The target is a DUF4936 family protein from Aquabacterium.

Target sequence: MRSLYVYYKVEPAQADALREAVYRWHQGLRNDMPGLVAALHQRADTAVPGPLTWMETYHFNGHPSAQAWAAFEQLLEAQAAGLPPGILGPRHVERFDRLHAARNHD

Starting minibinder sequence: GVLERLTPEERAEADAKVDRLARRLITKRAAGTLTTATAAIILARLEGDPKLYEVAKERHPEIFEIIREALQ

Structure prediction before any mutation:
């Protein structure tokens, strides 16, 4: 199972509007893509004042091909460009493949 | 084949899953909102499960052309 992590700095003054925009964006993605699990996180313990750090996480219940993952990443990049202001600097993208699955309840 | 080996419950479940996927593809294509990513994800789900793939060929063969168009 592959997971995609996208993280960046956020201007605190614009964070509330941006959070709402990402929420609506993720609802749309879930409606369009069967099995998508998407979430937004903020790094704990951020020094104040200062920029926030957010992380988007994505995986699919199922096994998208490498081609499907590439198309999904391109869509995310294109749609992220339409988000309201607040992102500072680059969006960093990291890909992890799961080495172990948790056991189902025994 | 694969479909003949399914219980009635398994076949009904596979039919329902495929019908929902097909409706999504057809509706999104008709609305002009079907993305390459959505088409690729649905194709991967069908190709990853032989019973879903065979149900799709039987019940909704037209969706494979819809997918091919979106992947171009």
């Amino acid at each position: 199972m592959r997971s995609l992590y996208v993280y960046y700095k956020v201007e605190p003054a614009q964070a509330d509007a941006l959070r709402e925009a990402v929420y609506r964006w993720h609802q749309g993605l879930r409606n369009d893509m069967p099995g998508l699990v998407a979430a937004l996180h903020q790094r704990a313990d951020t020094a104040v004042p200062g920029p926030l750090t957010w992380m988007e996480t994505y995986h699919f219940n199922g096994h998208p091909s490498a081609q499907a993952w590439a198309a999904f990443e391109q869509l995310l990049e294109a749609q992220a460009a339409g988000l309201p202001p607040g992102i500072l600097g680059p969006r960093h993208v990291e890909r992890f493949d799961r080495l172990h699955a948790a056991r189902n309840h025994d | 084949g694969v479909l003949e080996r399914l219980t009635p419950e398994e076949r009904a479940e596979a039919d329902a899953k495929v019908d929902r996927l097909a409706r999504r593809l057809i509706t999104k294509r008709a609305a002009g909102t079907l993305t390459t990513a959505t088409a690729a994800i649905i194709l991967a789900r069908l190709e990853g499960d032989p019973k879903l793939y065979e149900v799709a060929k039987e019940r909704h063969p037209e969706i494979f052309e819809i997918i091919r168009e979106a992947l171009q």

Every structure and every effect on binding described here comes from computation, and none from experiment.

The first trial, Thr36Trp, is predicted to reduce affinity. Thr36, on the binder's second helix, only grazes target Ala71, and with tryptophan there the complex cannot be modelled with confidence. A light contact need not mean spare room, and the indole ring may be too bulky here.

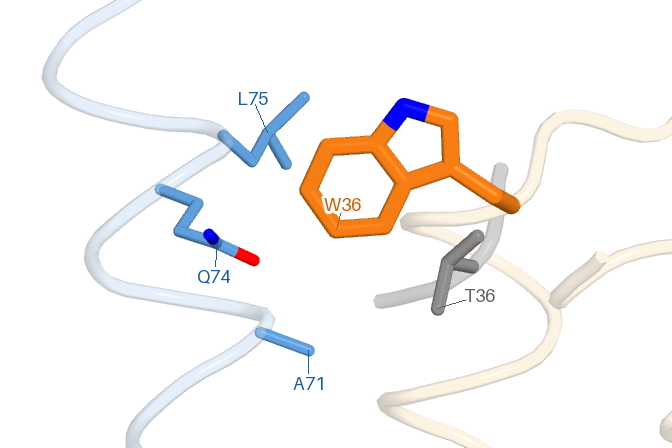
Thr36Trp beside target Ala71, Gln74 and Leu75, with the old side chain in gray, the new one in orange and target residues in blue. Dashes in these pictures mark polar contacts in a single prediction; the discussion ignores those that don't recur across predictions.

When you put Ala37Thr into the binder, predicted affinity falls. Ala37, also on helix 2, rests its methyl group against Ala71 and Leu75 of a target helix, whereas the variant has no reliable placement. Threonine's branched, polar side chain probably fits this close nonpolar contact poorly.

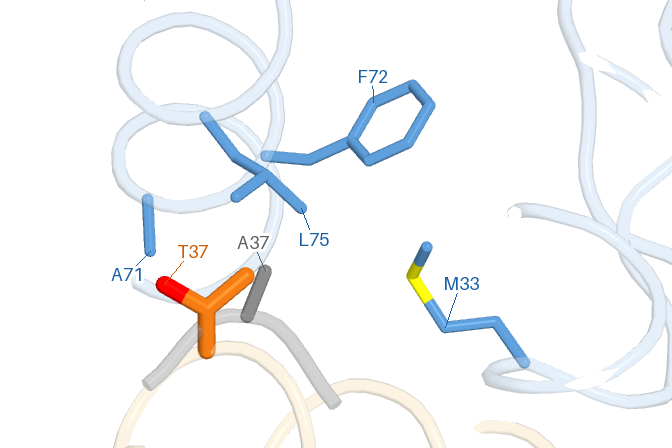
Ala37Thr with target Met33, Ala71, Phe72 and Leu75.

After Ile41Gln, the computed affinity is lower. From helix 2, Ile41 lies against target Pro34, Phe60 and Pro64. Glutamine leaves the binding geometry uncertain, plausibly because its amide would give up water for a hydrophobic patch that offers little hydrogen bonding in return.

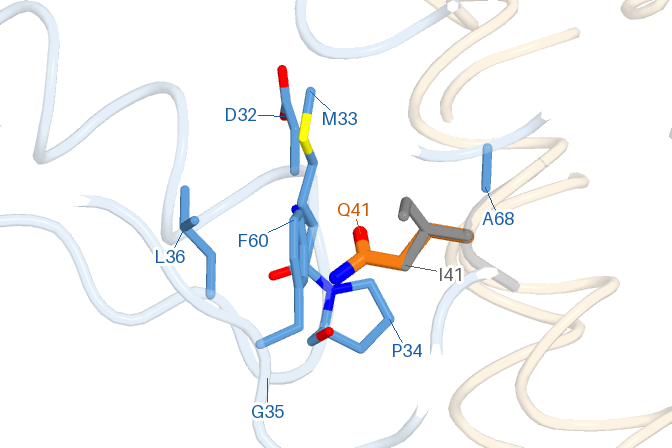
Ile41Gln laid onto the parent's pose, with target residues including Pro34, Phe60 and Ala68.

If Thr38Asp is made, binding is predicted to be poorer. Thr38, on helix 2, brushes target Asp32 and Met33. No dependable structure emerges for the variant, but repulsion between the new carboxylate and target Asp32 is a reasonable suspicion.

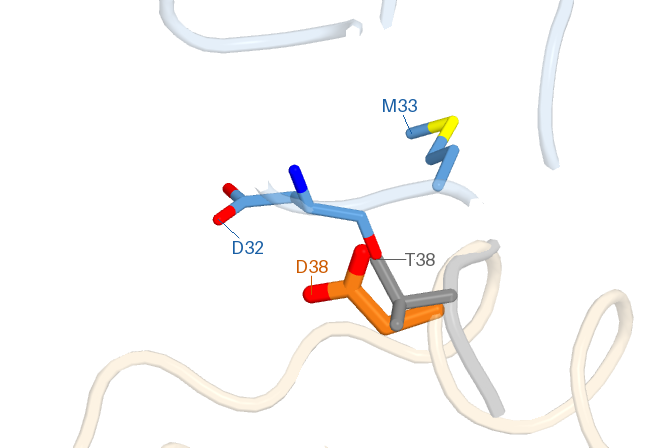
Thr38Asp laid onto the parent's pose, near target Asp32 and Met33.

The prediction for Arg45Asn is reduced affinity. Arg45, further along helix 2, just reaches Pro34 and Gly35 in a target loop, and the shorter, uncharged asparagine yields no trustworthy complex. Such faint starting contacts do not explain the loss.

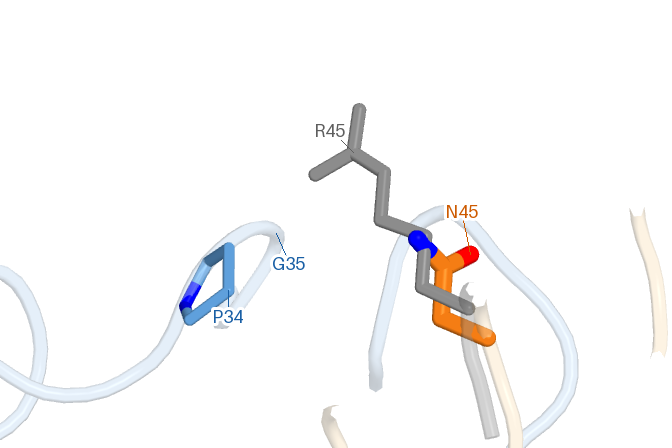
Arg45Asn laid onto the parent's pose, near target Pro34 and Gly35.

When you put Ala44His into helix 2, modelled affinity falls. The alanine sits against Pro64 in a target loop, while the histidine variant cannot be placed reliably. Its rigid ring may be the wrong shape for the space beside that loop.

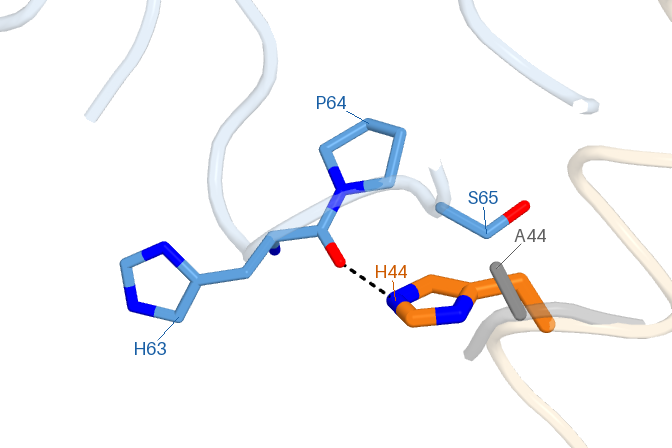
Ala44His with target His63, Pro64 and Ser65.

After Ile41Thr, predicted affinity is lower. The isoleucine's packing against target Pro34, Phe60 and Pro64 again gives way to an uncertain arrangement. Threonine keeps the branch near the backbone but is smaller and polar, which, together with the glutamine result, suggests that this position needs hydrophobic surface.

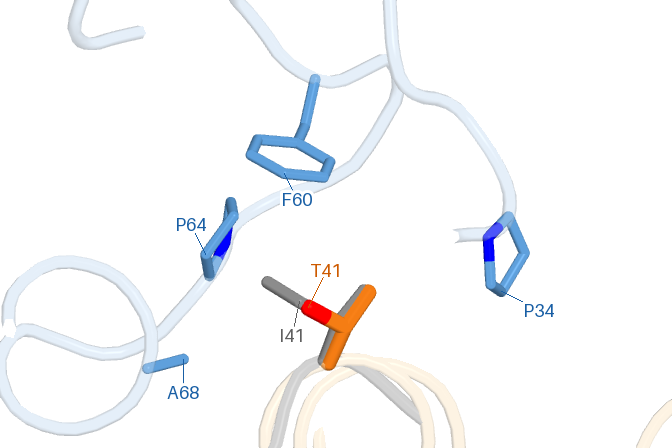
Ile41Thr laid onto the parent's pose, with target Pro34, Phe60, Pro64 and Ala68.

If Asp19Glu is made, binding is expected to be comparable. This helix 1 position has no persistent contact with the target before or after, and the mutation preserves its charge. The starting design remains the parent sequence, the one on which the next mutation is made and against which it is judged.

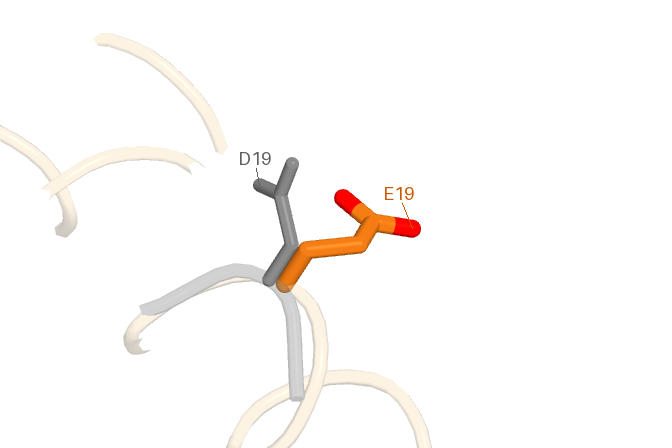
Asp19Glu, with no target residue near enough to be drawn.

Arg24Ile is predicted to enhance affinity. On helix 1, the arginine only skims target Asn31, Asp32 and Pro34, whereas isoleucine settles against Pro34, and binder Ile41 stops packing on that proline. A compact hydrocarbon probably suits the proline ring better than a flexible, charged chain does. The mutation joins the parent sequence.

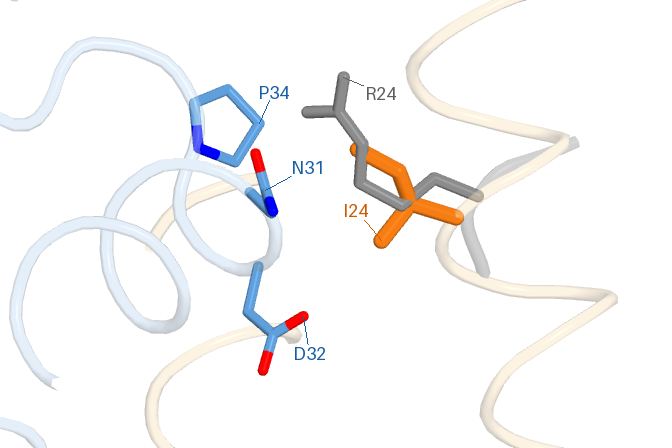
Arg24Ile with target Asn31, Asp32 and Pro34.

When you put Ile24Val into this new parent sequence, predicted affinity falls sharply. Ile24 leans on target Pro34, but with valine no convincing complex forms in the model. Valine is just one carbon smaller, so isoleucine's extra reach may matter, although that alone hardly explains so large a loss.

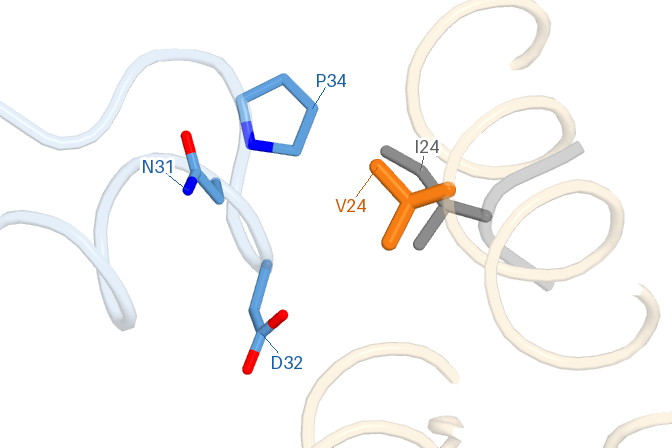
Ile24Val with target Asn31, Asp32 and Pro34.

After Arg45Ser, computed affinity is about the same. In the current parent sequence Arg45 packs against target Pro34, which serine only grazes. Binder Ile41 regains Pro34 but loses target Ala68, binder Ile24 loses its packing on Pro34, and binder Thr38 loses a hydrogen bond to the backbone of target Asp32. The contacts appear to shuffle without net benefit, and the mutation is not kept.

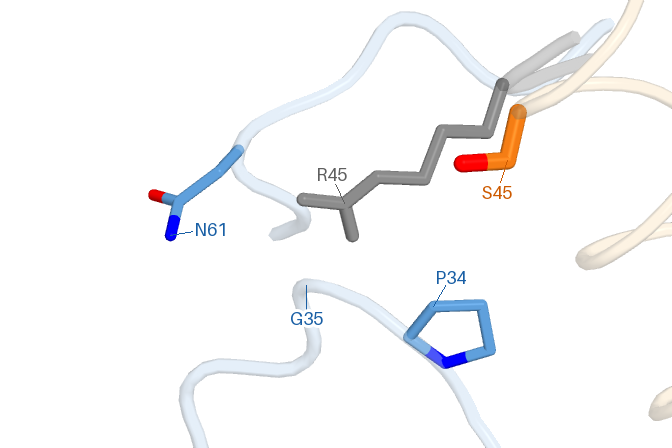
Arg45Ser with target Pro34, Gly35 and Asn61.

If Ala44Leu is made, binding is predicted to be poorer. Ala44 now lightly touches target His63, Pro64 and Ser65, while leucine lies against target Met33, Phe60, Ala68 and Phe72 with the binder in a different pose. Those hydrophobic contacts look attractive in isolation, but they belong to an arrangement that fares worse overall.

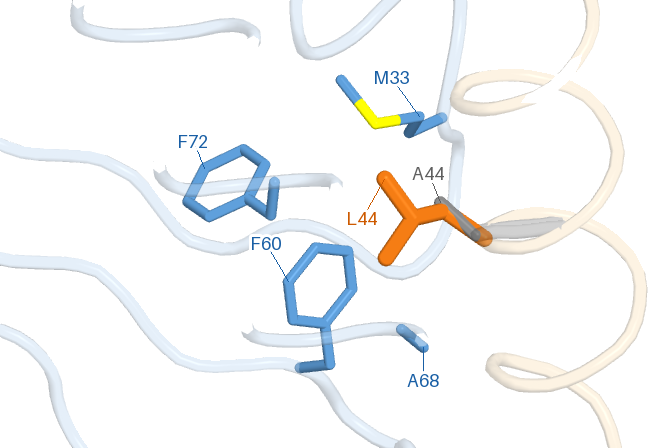
Ala44Leu with the old binder laid onto the new pose, showing target Met33, Phe60, Ala68 and Phe72.

The prediction for Lys28Tyr is greatly reduced affinity. Lys28, on helix 1, forms a salt bridge with target Asp32, and the tyrosine variant finds no well-defined position on the target. Tyrosine has no positive charge to offer the carboxylate, so loss of the ion pair is the likely cause.

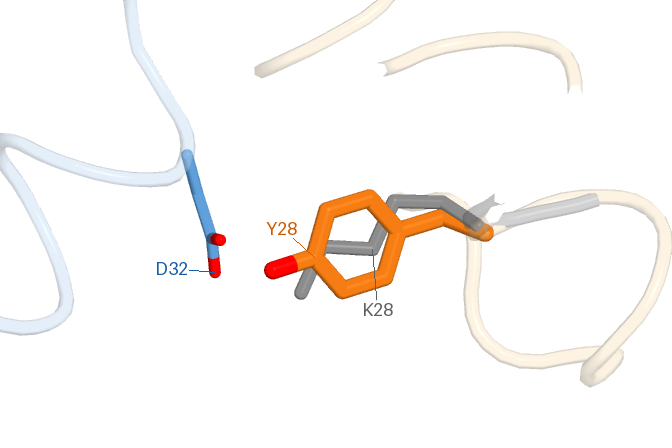
Lys28Tyr laid onto the parent's pose, beside target Asp32.

When you put Ala44Asp into the binder, predicted affinity rises substantially. Where alanine merely skirts target His63, Pro64 and Ser65, aspartate packs against Ser65 and hydrogen bonds to its backbone and side chain. Binder Thr38 also gains packing against target Met33. A short carboxylate readily accepts hydrogen bonds from a backbone NH and a neighbouring hydroxyl, which may explain why it helps where histidine and leucine do not. It joins Arg24Ile in the parent sequence.

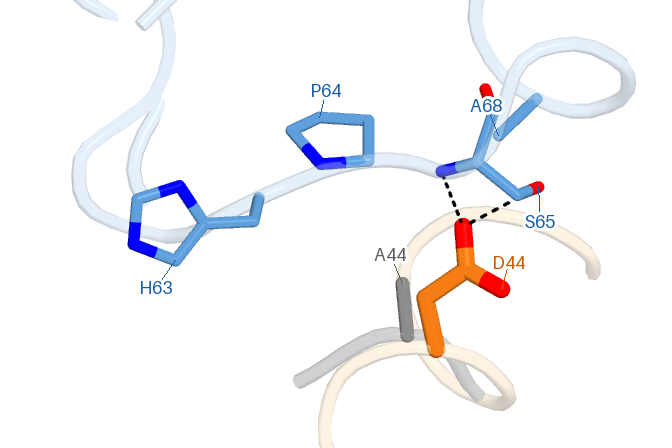
Ala44Asp with target His63, Pro64, Ser65 and Ala68.

After Ala40Tyr, modelled affinity is higher. From helix 2, alanine contacts target Ala68, and tyrosine keeps that contact while extending to target Gln67. The broad ring probably helps by covering more of the target helix. This mutation is also carried forward.

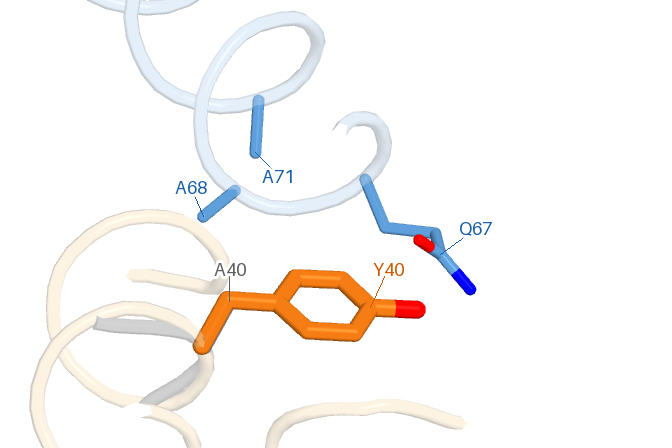
Ala40Tyr with target Gln67, Ala68 and Ala71.

If Ile41Met is made, binding is expected to be poorer. Ile41 now sits against target Phe60, Pro64 and Ala68, and methionine keeps these partners and adds target Phe72, so the contacts do not explain the decline. Perhaps the flexible chain costs more to hold in place. Taken with glutamine and threonine, this suggests that shape matters here as well as hydrophobicity.

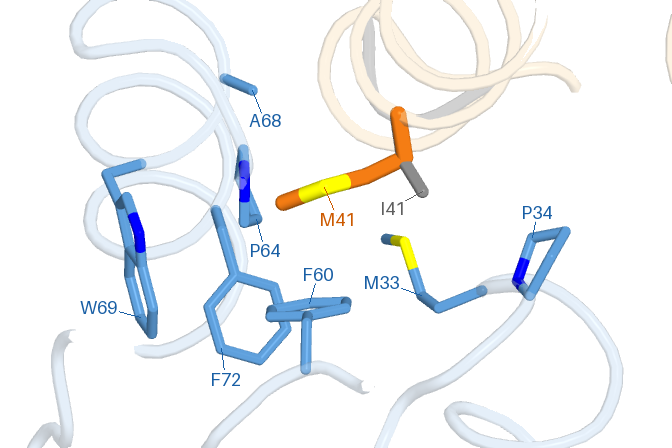
Ile41Met among target residues including Phe60, Pro64, Ala68 and Phe72.

Leu21Tyr is predicted to enhance affinity. Both side chains reach from helix 1 to target Pro34, so no new partner accounts for the gain. Aromatic faces often pair well with proline rings, which could make this a better version of the same contact. Tyr21 enters the parent sequence.

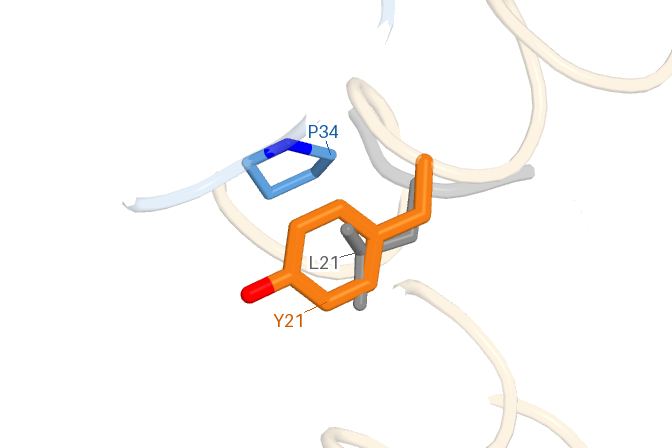
Leu21Tyr beside target Pro34.

When you put Ala37Gln into the binder, predicted affinity falls steeply. Alanine's fit against target Ala71 and Leu75 is replaced by a complex too uncertain to interpret. Both glutamine and threonine add bulk and polarity, so this site seems to prefer something small and nonpolar, and alanine stays.

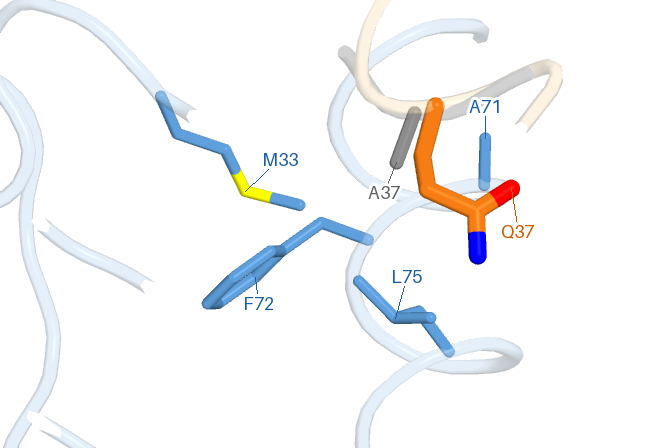
Ala37Gln with target Met33, Ala71, Phe72 and Leu75.

The best design of the series carries Leu21Tyr, Arg24Ile, Ala40Tyr and Ala44Asp. It is predicted to bind far better than the starting design, and its interface is modelled with confidence.

Final sequence: GVLERLTPEERAEADAKVDRYARILITKRAAGTLTTATAYIILDRLEGDPKLYEVAKERHPEIFEIIREALQ

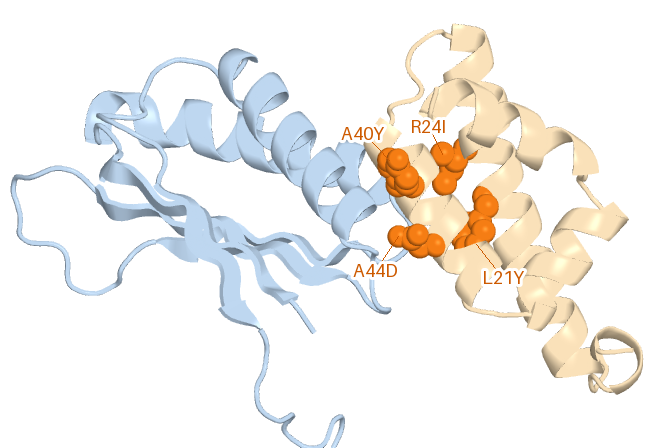
The whole final complex, with the target in pale blue, the binder in pale orange and the side chains that differ from the start as orange spheres.

The predictions favor a binder that surrounds target Pro34 with aromatic and aliphatic surface, supplied here by Tyr21, Ile24 and Ile42. At neighbouring target Asp32, they favor a positive partner in binder Lys28, along with a hydrogen bond from binder Thr38 to the backbone. Binder Arg45 ends up against target Pro34 and hydrogen bonded to the backbone of target Pro34 and Asn61, but its importance is less clear, since serine is tolerated in one parent sequence and asparagine is not in another.

Along the binder's second helix, the predictions favor a small Ala37 against target Ala71 and Leu75, supported by binder Thr36 and the adjoining loop residue Thr35. They also favor a broad Tyr40 over target Gln67 and Ala68, a branched, hydrophobic Ile41 against target Phe60, Pro64 and Ala68, and a short hydrogen bond acceptor, Asp44, facing target Ser65.

On the same computed evidence, avoid shortening binder Ile24, replacing the charge at 28 or enlarging Ala37, as the mutations tried there bring the largest losses. Also avoid a bulky ring at 36, an acid at 38, a polar or flexible replacement at 41, and histidine or leucine at 44.